# Side-chain replacements in a minibinder against a bacterial [ribosomal protein bS18]-alanine N-acetyltransferase

Target sequence: MIRRDMAEILCIEEESFEFPWADTDFTRCLRQRNCIGVVAEISGGVVGYMLYELHRTKVHILNFAVARTHRRLGIGTAMLTKLISKLSTQRRNRIVLEVRETNLPAQVFFRSLGFLATSVLRDFYQDTTEDAYLMHFLAEANEEQTPRRLAG

Starting binder sequence: QYDYDEDDIEDFAEDPDERAEYPDGDRVVLFRVYFPLDDGDWYVFDYYYDLDTGRPLAARRARRV

The predicted pose of the binder on its target:
């Protein structure tokens, strides 16, 4: 469990998702050795979070949100850009995640960072009949490892 | 079972700097990363970003909590 942050995290979770995680979902993930948590804070207040799993060749984002009051400040971009930068230094070469077909803002956001939808997971939640898109970021070994230089 | 090891924690750590004060303000984001340990403790590191420039400002040495 992420210490005193849980109440703030759950508040953001409930404002962000139609089917929010409960406390137990967060604590179950964080008990797994390969599940990593990130909390974003501004002036001591929680403004975002990300949970992801480490796998042999990939990183799987399980949950990702930024507080409504702090969106469009680059916080989400900063979290993902840092995670992407770790691909270039490890044997893990891709990040994957699922996005609901109806969550267009999330789809646009991930696409703006270079993620691409590669599959449709039909009836991902059988009770809701809603599909999910499986989105991937694939790091190229040579192109993603150094800051871009301006070409002459 | 997933294929990862303790070296993943070290690979995620920023190049740390020790200082008496770390950046703060409404344009500074602290990202705190929590790696679970087998005994229920956490290995934690912090890094600070300037939201205006999108560049790292500082990183705190990783620590057990």
């Amino acid at each position: 469990m992420i210490r005193r942050d849980m109440a703030e995290i759950l508040c953001i979770e409930e404002e962000s998702f139609e089917f929010p995680w409960a406390d137990t979902d967060f604590t179950r993930c964080l008990r797994q050795r390969n599940c990593i948590g990130v909390v974003a804070e501004i002036s001591g207040g929680v403004v975002g979070y990300m949970l992801y799993e480490l796998h042999r060749t990939k990183v799987h984002i399980l949950n990702f949100a930024v507080a409504r009051t702090h969106r469009r400040l680059g916080i989400g971009t900063a979290m993902l850009t840092k995670l992407i930068s770790k691909l270039s230094t490890q044997r893990r070469n891709r990040i994957v995640l699922e996005v609901r077909e109806t969550n267009l803002p999330a789809q646009v956001f991930f696409r703006s960072l270079g993620f691409l939808a590669t599959s449709v997971l039909r009836d991902f939640y059988q009770d809701t009949t809603e599909d999910a898109y499986l989105m991937h970021f694939l790091a190229e070994a040579n192109e993603e490892q150094t800051p871009r230089r301006l070409a002459g | 079972q997933y294929d990862y090891d303790e070296d993943d924690i070290e690979d995620f750590a920023e190049d740390p700097d020790e200082r008496a004060e770390y950046p703060d303000g409404d344009r500074v984001v602290l990202f705190r990363v929590y790696f679970p340990l087998d005994d229920g403790d956490w290995y934690v590191f912090d890094y600070y970003y300037d939201l205006d420039t999108g560049r790292p400002l500082a990183a705190r040495r990783a620590r057990r909590v």

All structures and outcomes described here were predicted computationally, and none was verified by experiment.

Mutant 1. Asp3→Glu, in the binder's N-terminal loop, scored level with the starting design, which served as the template and remained so. The backbone of Asp3 had formed a hydrogen bond with target Arg92, whereas the longer glutamate only grazed target Asn34. Binder Tyr4 also lost a hydrogen bond to target Arg33. Neither bond appeared to be essential.

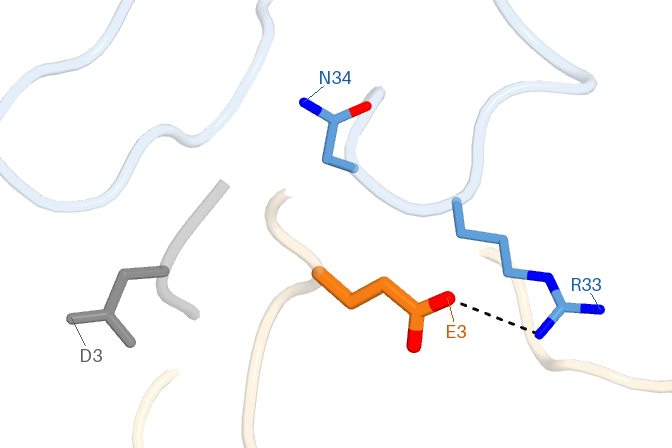
Asp3→Glu beside target Arg33 and Asn34, with the old binder laid onto the new pose, the old side chain in gray, the new one in orange and target residues in blue. Only one of the repeated predictions is pictured each time, with dashes for its possible hydrogen bonds; the text follows the consensus of the predictions, so the two can differ.

Mutant 2. Phe31→Ala, in the binder's first strand, was predicted to weaken binding and was dropped. The phenyl ring had filled a hydrophobic patch formed by target Val38 and Ala40 on a strand and Ile75, Ala78 and Met79 on a helix. Alanine only brushed the strand and did not reach the helix, and binder Asp11 and Glu14 lost their polar links to target Lys86 and Lys82. The lost burial of nonpolar surface was the likeliest cause.

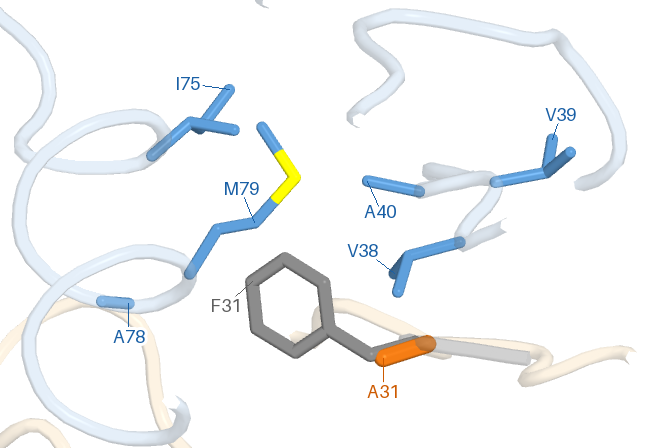
Phe31→Ala among target Val38, Val39, Ala40, Ile75, Ala78 and Met79.

Mutant 3. Ala13→Glu, in the loop after the binder's first helix, left predicted binding about where it was, and the template stood. Neither side chain made a lasting contact with the target. The backbone hydrogen bond from binder Asp3 to target Arg92 disappeared again, at no evident cost.

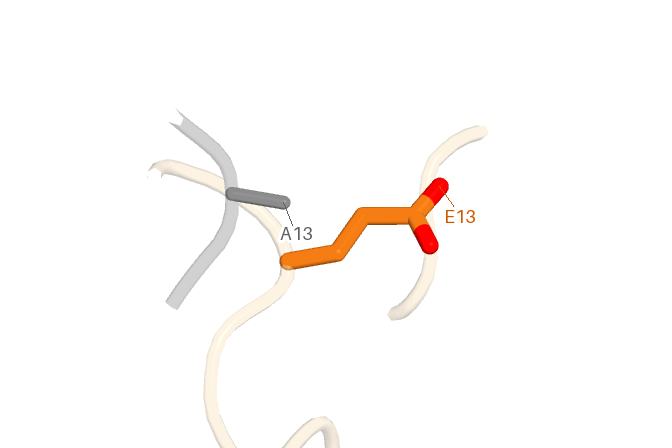
Ala13→Glu, with no target residue near enough to be drawn.

Mutant 4. The calculation neither favored nor disfavored Pro36→Leu, in the binder's first strand, and it was not kept. Leucine lay against target Arg33 just as proline had, suggesting that either nonpolar side chain could serve there. Binder Tyr4 lost a hydrogen bond to that arginine, and binder Phe35 drew away from target Ile36.

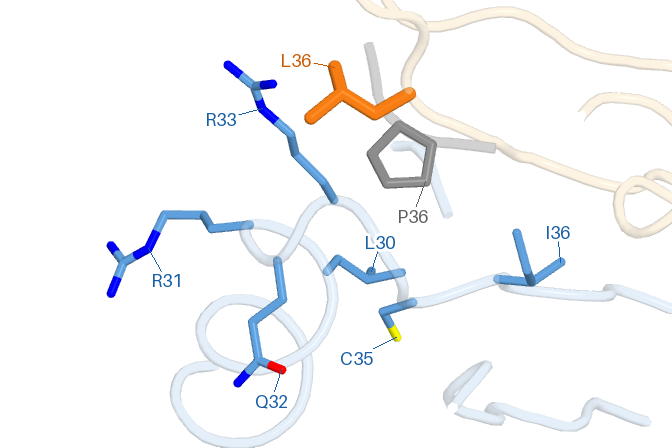
Pro36→Leu near target Leu30, Arg31, Gln32, Arg33, Cys35 and Ile36.

Mutant 5. Asp38→Gly, in the loop following that strand, scored about the same as the template and was set aside. Glycine gave up the aspartate's salt bridge with target Arg33, and the hydrogen bonds from binder Asp3 to target Arg92 and from binder Tyr4 to Arg33 went too. Meanwhile, binder Gln1 gained a hydrogen bond to target Asn34, and Asp3 settled against Arg33. Those gains may have compensated, or the salt bridge may have been worth little, as is common for ion pairs exposed to water.

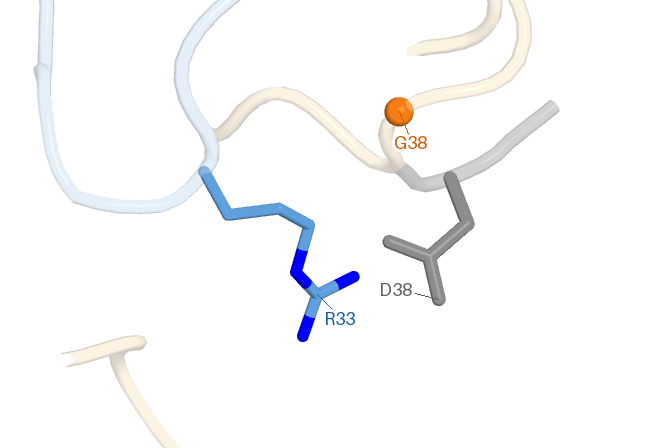
Asp38→Gly beside target Arg33.

Mutant 6. With Asp26→Glu, in the loop before the binder's first strand, predicted binding was essentially unchanged, as was the template. Both acids made only glancing contact with target Ile42 and Ser43. The extra methylene preserved the charge and found no new partner.

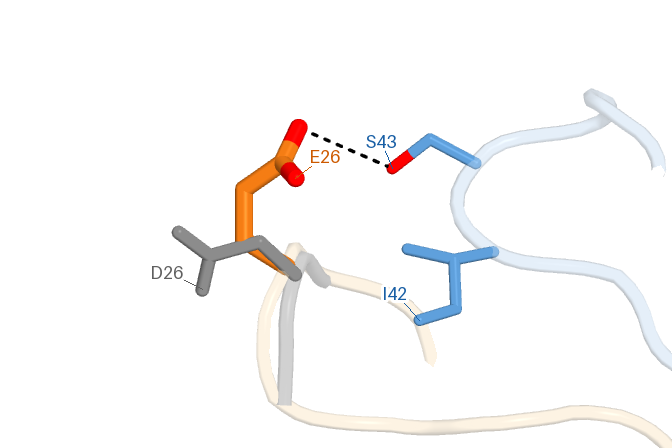
Asp26→Glu near target Ile42 and Ser43.

Mutant 7. Tyr4→Val, in the N-terminal loop, was predicted to strengthen binding, and this mutant became the template. Tyrosine had lain against target Arg33, Asn34 and Leu54, with hydrogen bonds to the arginine and its backbone. Valine kept the Asn34 contact and formed a backbone-to-backbone hydrogen bond with Arg33. Binder Tyr2 now reached target Leu54 and Arg92, hydrogen bonding to the latter, while binder Asp3 lost its bond to Arg92 and binder Tyr34 left target Val39. The smaller, β-branched residue plausibly let the loop's backbone pair with the target and made room for Tyr2.

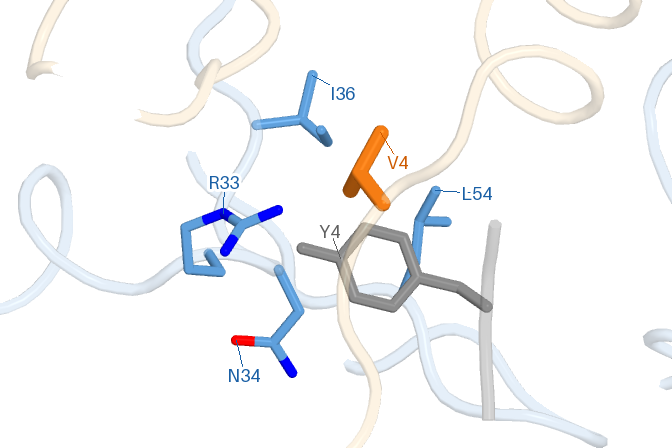
Tyr4→Val with target Arg33, Asn34, Ile36 and Leu54, the old binder laid onto the new pose.

Mutant 8. Asp24→Ser, in the loop before the first strand, scored on a par with the new template and was not adopted. Aspartate had only skimmed target Ser43, and serine had no consistent partner. Elsewhere, binder Asp3 lost a salt bridge with target Arg33. Binder Phe12 shifted from target Tyr52 and Leu54 toward Lys82 and gained a backbone hydrogen bond to target Lys86, with no net benefit.

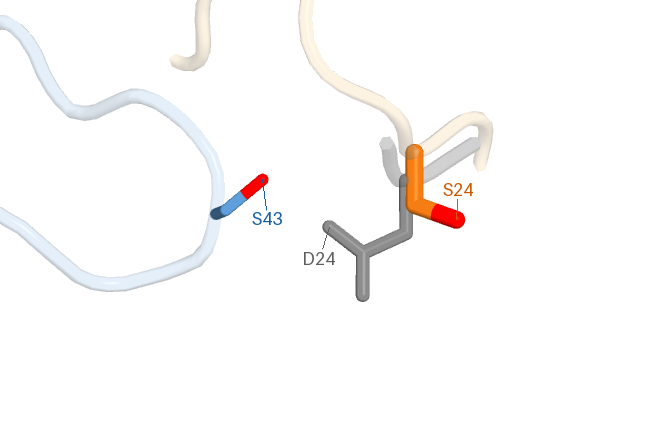
Asp24→Ser near target Ser43.

Mutant 9. Asp5→Glu, in the binder's N-terminal loop, made no appreciable difference to predicted binding, so the aspartate stayed. Either acid was only in marginal contact with target Arg91, and the added length produced no firm ion pair. Binder Phe12 again exchanged target Tyr52 and Leu54 for Lys82, and binder Glu14 lost a salt bridge with target Lys86.

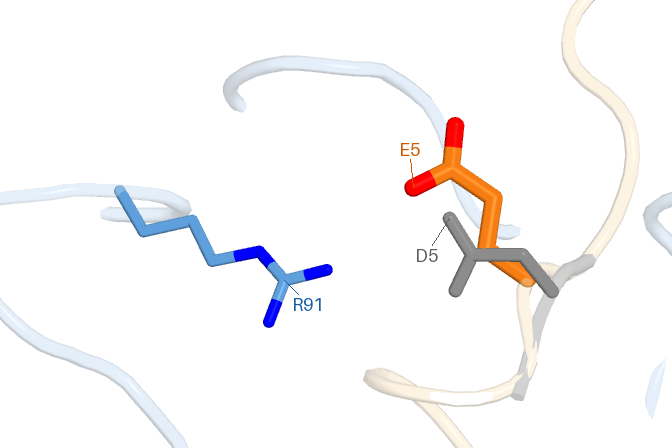
Binder Asp5→Glu beside target Arg91.

Mutant 10. The calculation was indifferent to Tyr34→Phe, in the first strand, and the template kept its tyrosine. Both rings rested on target Met1 and Ile2, and the backbone pairing with target Gly37 survived, so the hydroxyl seemed dispensable. Binder Phe12 made the same shift toward target Lys82, and binder Arg32 no longer sat close to the like charge of target Arg4.

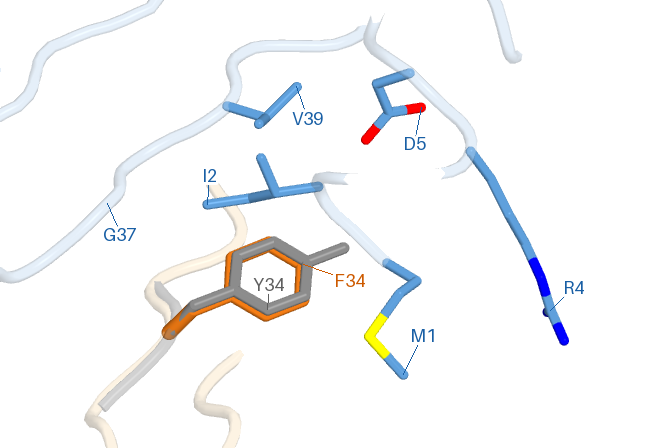
Tyr34→Phe among target Met1, Ile2, Arg4, Asp5, Gly37 and Val39.

Mutant 11. Ala13→Glu, now combined with Val4, scored above the template and took its place. Alanine had grazed target Lys86, but glutamate made no persistent contact. Binder Gln1 gained a hydrogen bond to target Asn34, and binder Tyr49 left target Ala78. Binder Phe12 moved from target Tyr52 and Leu54 to Lys82, with a backbone hydrogen bond to Lys86. Similar gains had appeared in neutral mutants, so the contacts did not explain the result. Longer-range attraction to the target's lysines may have helped, but the same replacement had been neutral in mutant 3, so any benefit seemed to depend on the rest of the binder.

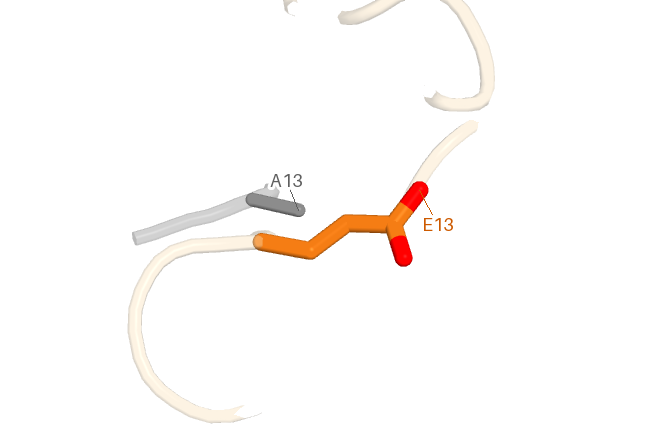
Ala13→Glu in the binder carrying Val4, with no target residue close enough to be shown.

Mutant 12. Asp3→Gln left predicted binding much the same and was not carried forward. The neutral amide lay against target Arg33 as the acid had, which suggested that this loop position did not need a negative charge. Binder Phe31 lost contact with target Val38 without an evident penalty.

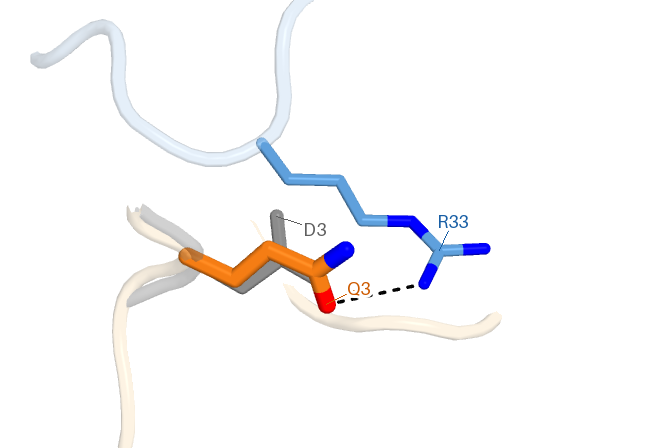
Asp3→Gln beside target Arg33.

Mutant 13. Predicted binding was weaker with Phe35→Gln, in the first strand, and phenylalanine was retained. Glutamine still touched target Ile36, but a polar amide is a poorer partner for an aliphatic side chain than a phenyl ring is. The binder's N-terminus also loosened, with Gln1 losing its hydrogen bond to target Asn34 and Tyr2 leaving target Leu54 and His55. Either effect could have contributed.

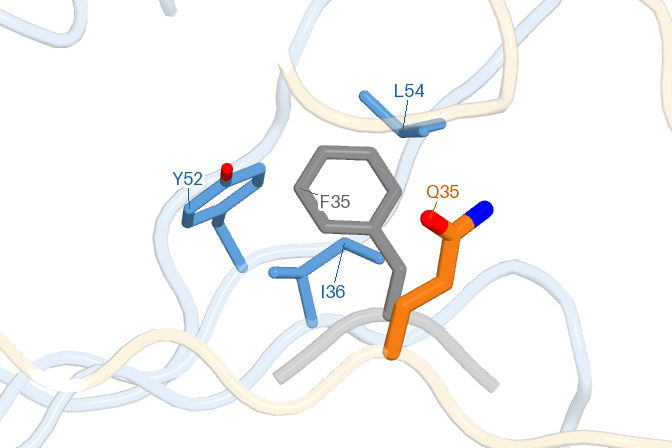
Phe35→Gln with target Ile36, Tyr52 and Leu54.

Mutant 14. Asp3→Glu, tried on the template carrying Val4 and Glu13, scored neither above nor below it and was not kept. Glutamate preserved the contact with target Arg33, and binder Tyr49 returned to target Ala78. Together with mutants 1 and 12, this suggested that the position was insensitive to modest changes in length or charge.

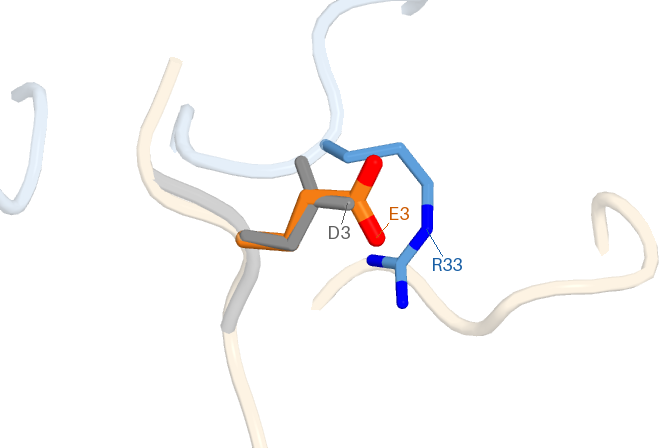
Asp3→Glu beside target Arg33.

Mutant 15. Binder Leu30→Arg, in the first strand, was disfavored by the calculation and discarded. Leucine had lain against target Glu41 and paired with it through the backbone. Arginine kept the pairing and formed a salt bridge, but binder Arg32 lost its own bridge to the same glutamate, and binder Tyr34 left target Ile2. New contacts from binder Gly25, Val29 and Tyr49 to target Ser43, Ile75 and Ala78, respectively, did not make up the difference. The two arginines probably competed for one acid, so a nonpolar side chain was sacrificed for no net gain in charge pairing.

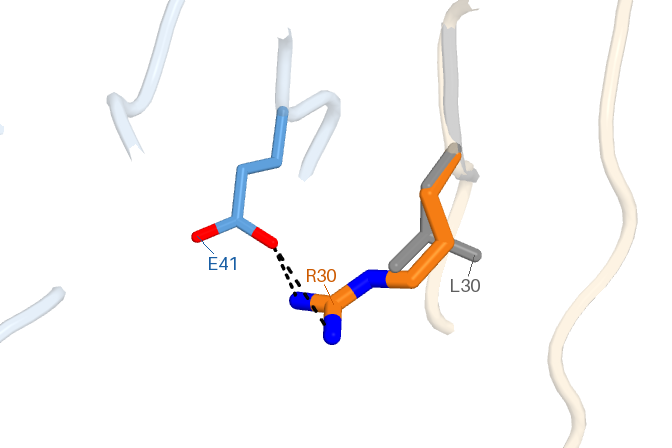
Binder Leu30→Arg beside target Glu41.

Mutant 16. Leu37→Lys, at the end of the first strand, scored below the template, which stayed in place. Leucine had made only slight contact with target Arg33, and lysine made no stable contact at all. Binder Trp42 reached target Ile2, but binder Gln1 lost its hydrogen bond to target Asn34, and binder Phe12 and Glu14 both let go of target Lys82. Repulsion from Arg33 or disturbed packing within the binder might have been responsible, though the contacts did not establish either.

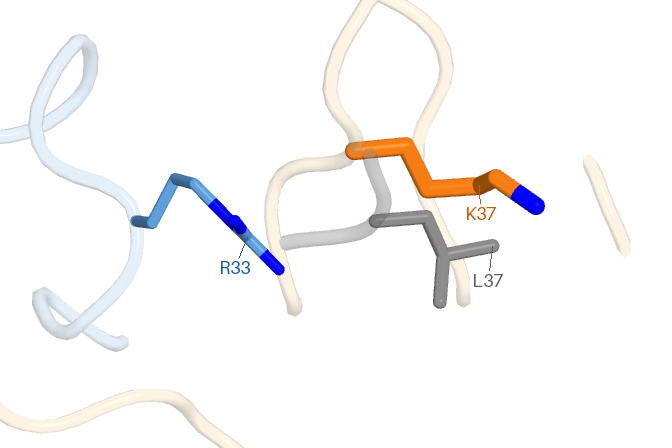
Leu37→Lys near target Arg33.

Mutant 17. Val29→Trp, in the first strand, was predicted to weaken binding and was not taken up. Valine had touched target Ile42, while the indole also spread over Ala40, Ile75 and Ala78. Binder Gly25 and Tyr49 gained hydrogen bonds to target Ser43 and Lys82, respectively, but binder Phe12 lost its contact with Lys82 and its backbone bond to target Lys86. The bulky ring may have crowded the patch already occupied by binder Phe31 and altered how the binder sat, so that broader contact did not mean a better fit.

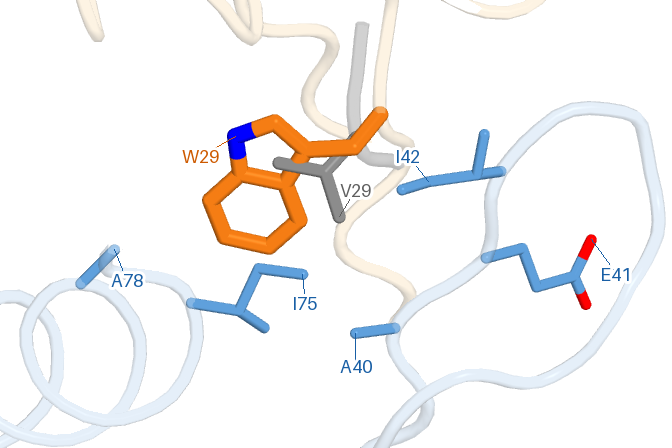
Val29→Trp among target Ala40, Glu41, Ile42, Ile75 and Ala78.

Mutant 18. The calculation disfavored Phe12→Leu, in the binder's first helix, and the template was unchanged. Phenylalanine had lain against target Lys82 and Lys86, with a backbone hydrogen bond to the latter. Leucine kept only the packing against Lys86, and new contacts from binder Val4 to target Arg33 and from binder Tyr49 to target Ala78 did not compensate. A broad aromatic face probably suited the lysines better, since it can cover their aliphatic stems and attract their positive charges.

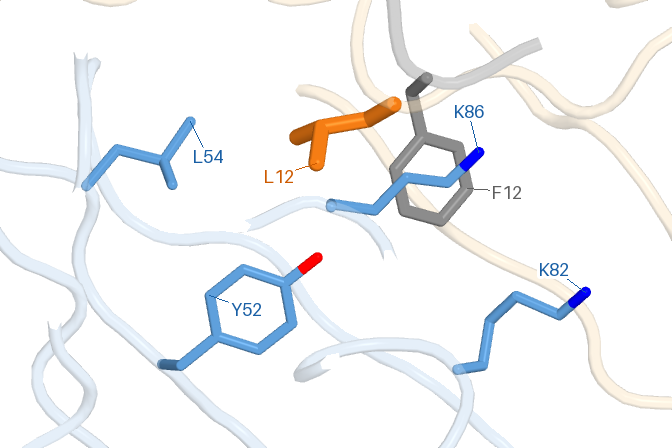
Phe12→Leu with target Tyr52, Leu54, Lys82 and Lys86.

The best design was mutant 11, which carried Tyr4→Val and Ala13→Glu. It scored above the starting design, and its interface was predicted with confidence.

Final binder sequence: QYDVDEDDIEDFEEDPDERAEYPDGDRVVLFRVYFPLDDGDWYVFDYYYDLDTGRPLAARRARRV

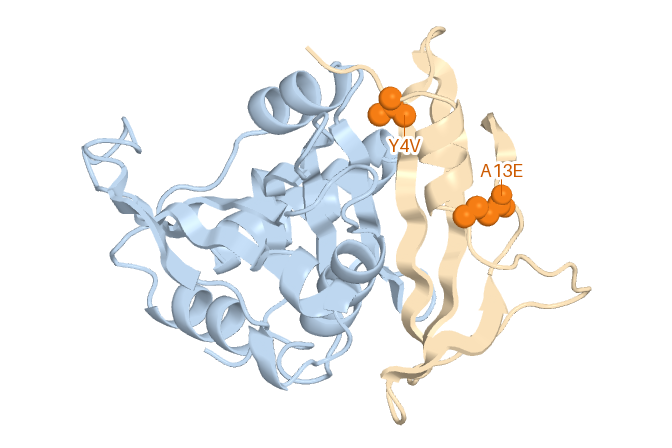
The final complex, with the target in pale blue, the binder in pale orange and the side chains that differ from the start as orange spheres.

Overall, the predictions favored a binder whose first strand paired with the backbone of target Glu41, Val39 and Gly37 through binder positions 30, 32 and 34. Along that strand they favored large hydrophobic side chains at two sites: Phe31 in the patch formed by target Val38, Ala40, Ile75, Ala78 and Met79, and Phe35 against target Ile36. They preferred valine to tryptophan at position 29 and leucine to a basic residue at positions 30 and 37, and accepted either tyrosine or phenylalanine at 34.

Away from the strand, the calculation favored an aromatic ring at binder position 12 against target Lys82 and Lys86, and a compact valine at position 4, with its backbone bonded to target Arg33 and binder Tyr2 lying over target Leu54 and Arg92. Binder Asp5, Asp8, Asp11 and Glu14 met the target's basic Arg91, Arg92, Lys82 and Lys86 in the best model, though none was tested by removing its charge, and Glu13 helped only once Val4 was present. Binder positions 3, 5, 24, 26, 36 and 38 tolerated the replacements tried. The changes to avoid, by these predictions, were stripping the ring from Phe12, Phe31 or Phe35, adding bulk at position 29, and putting positive charge at 30 or 37.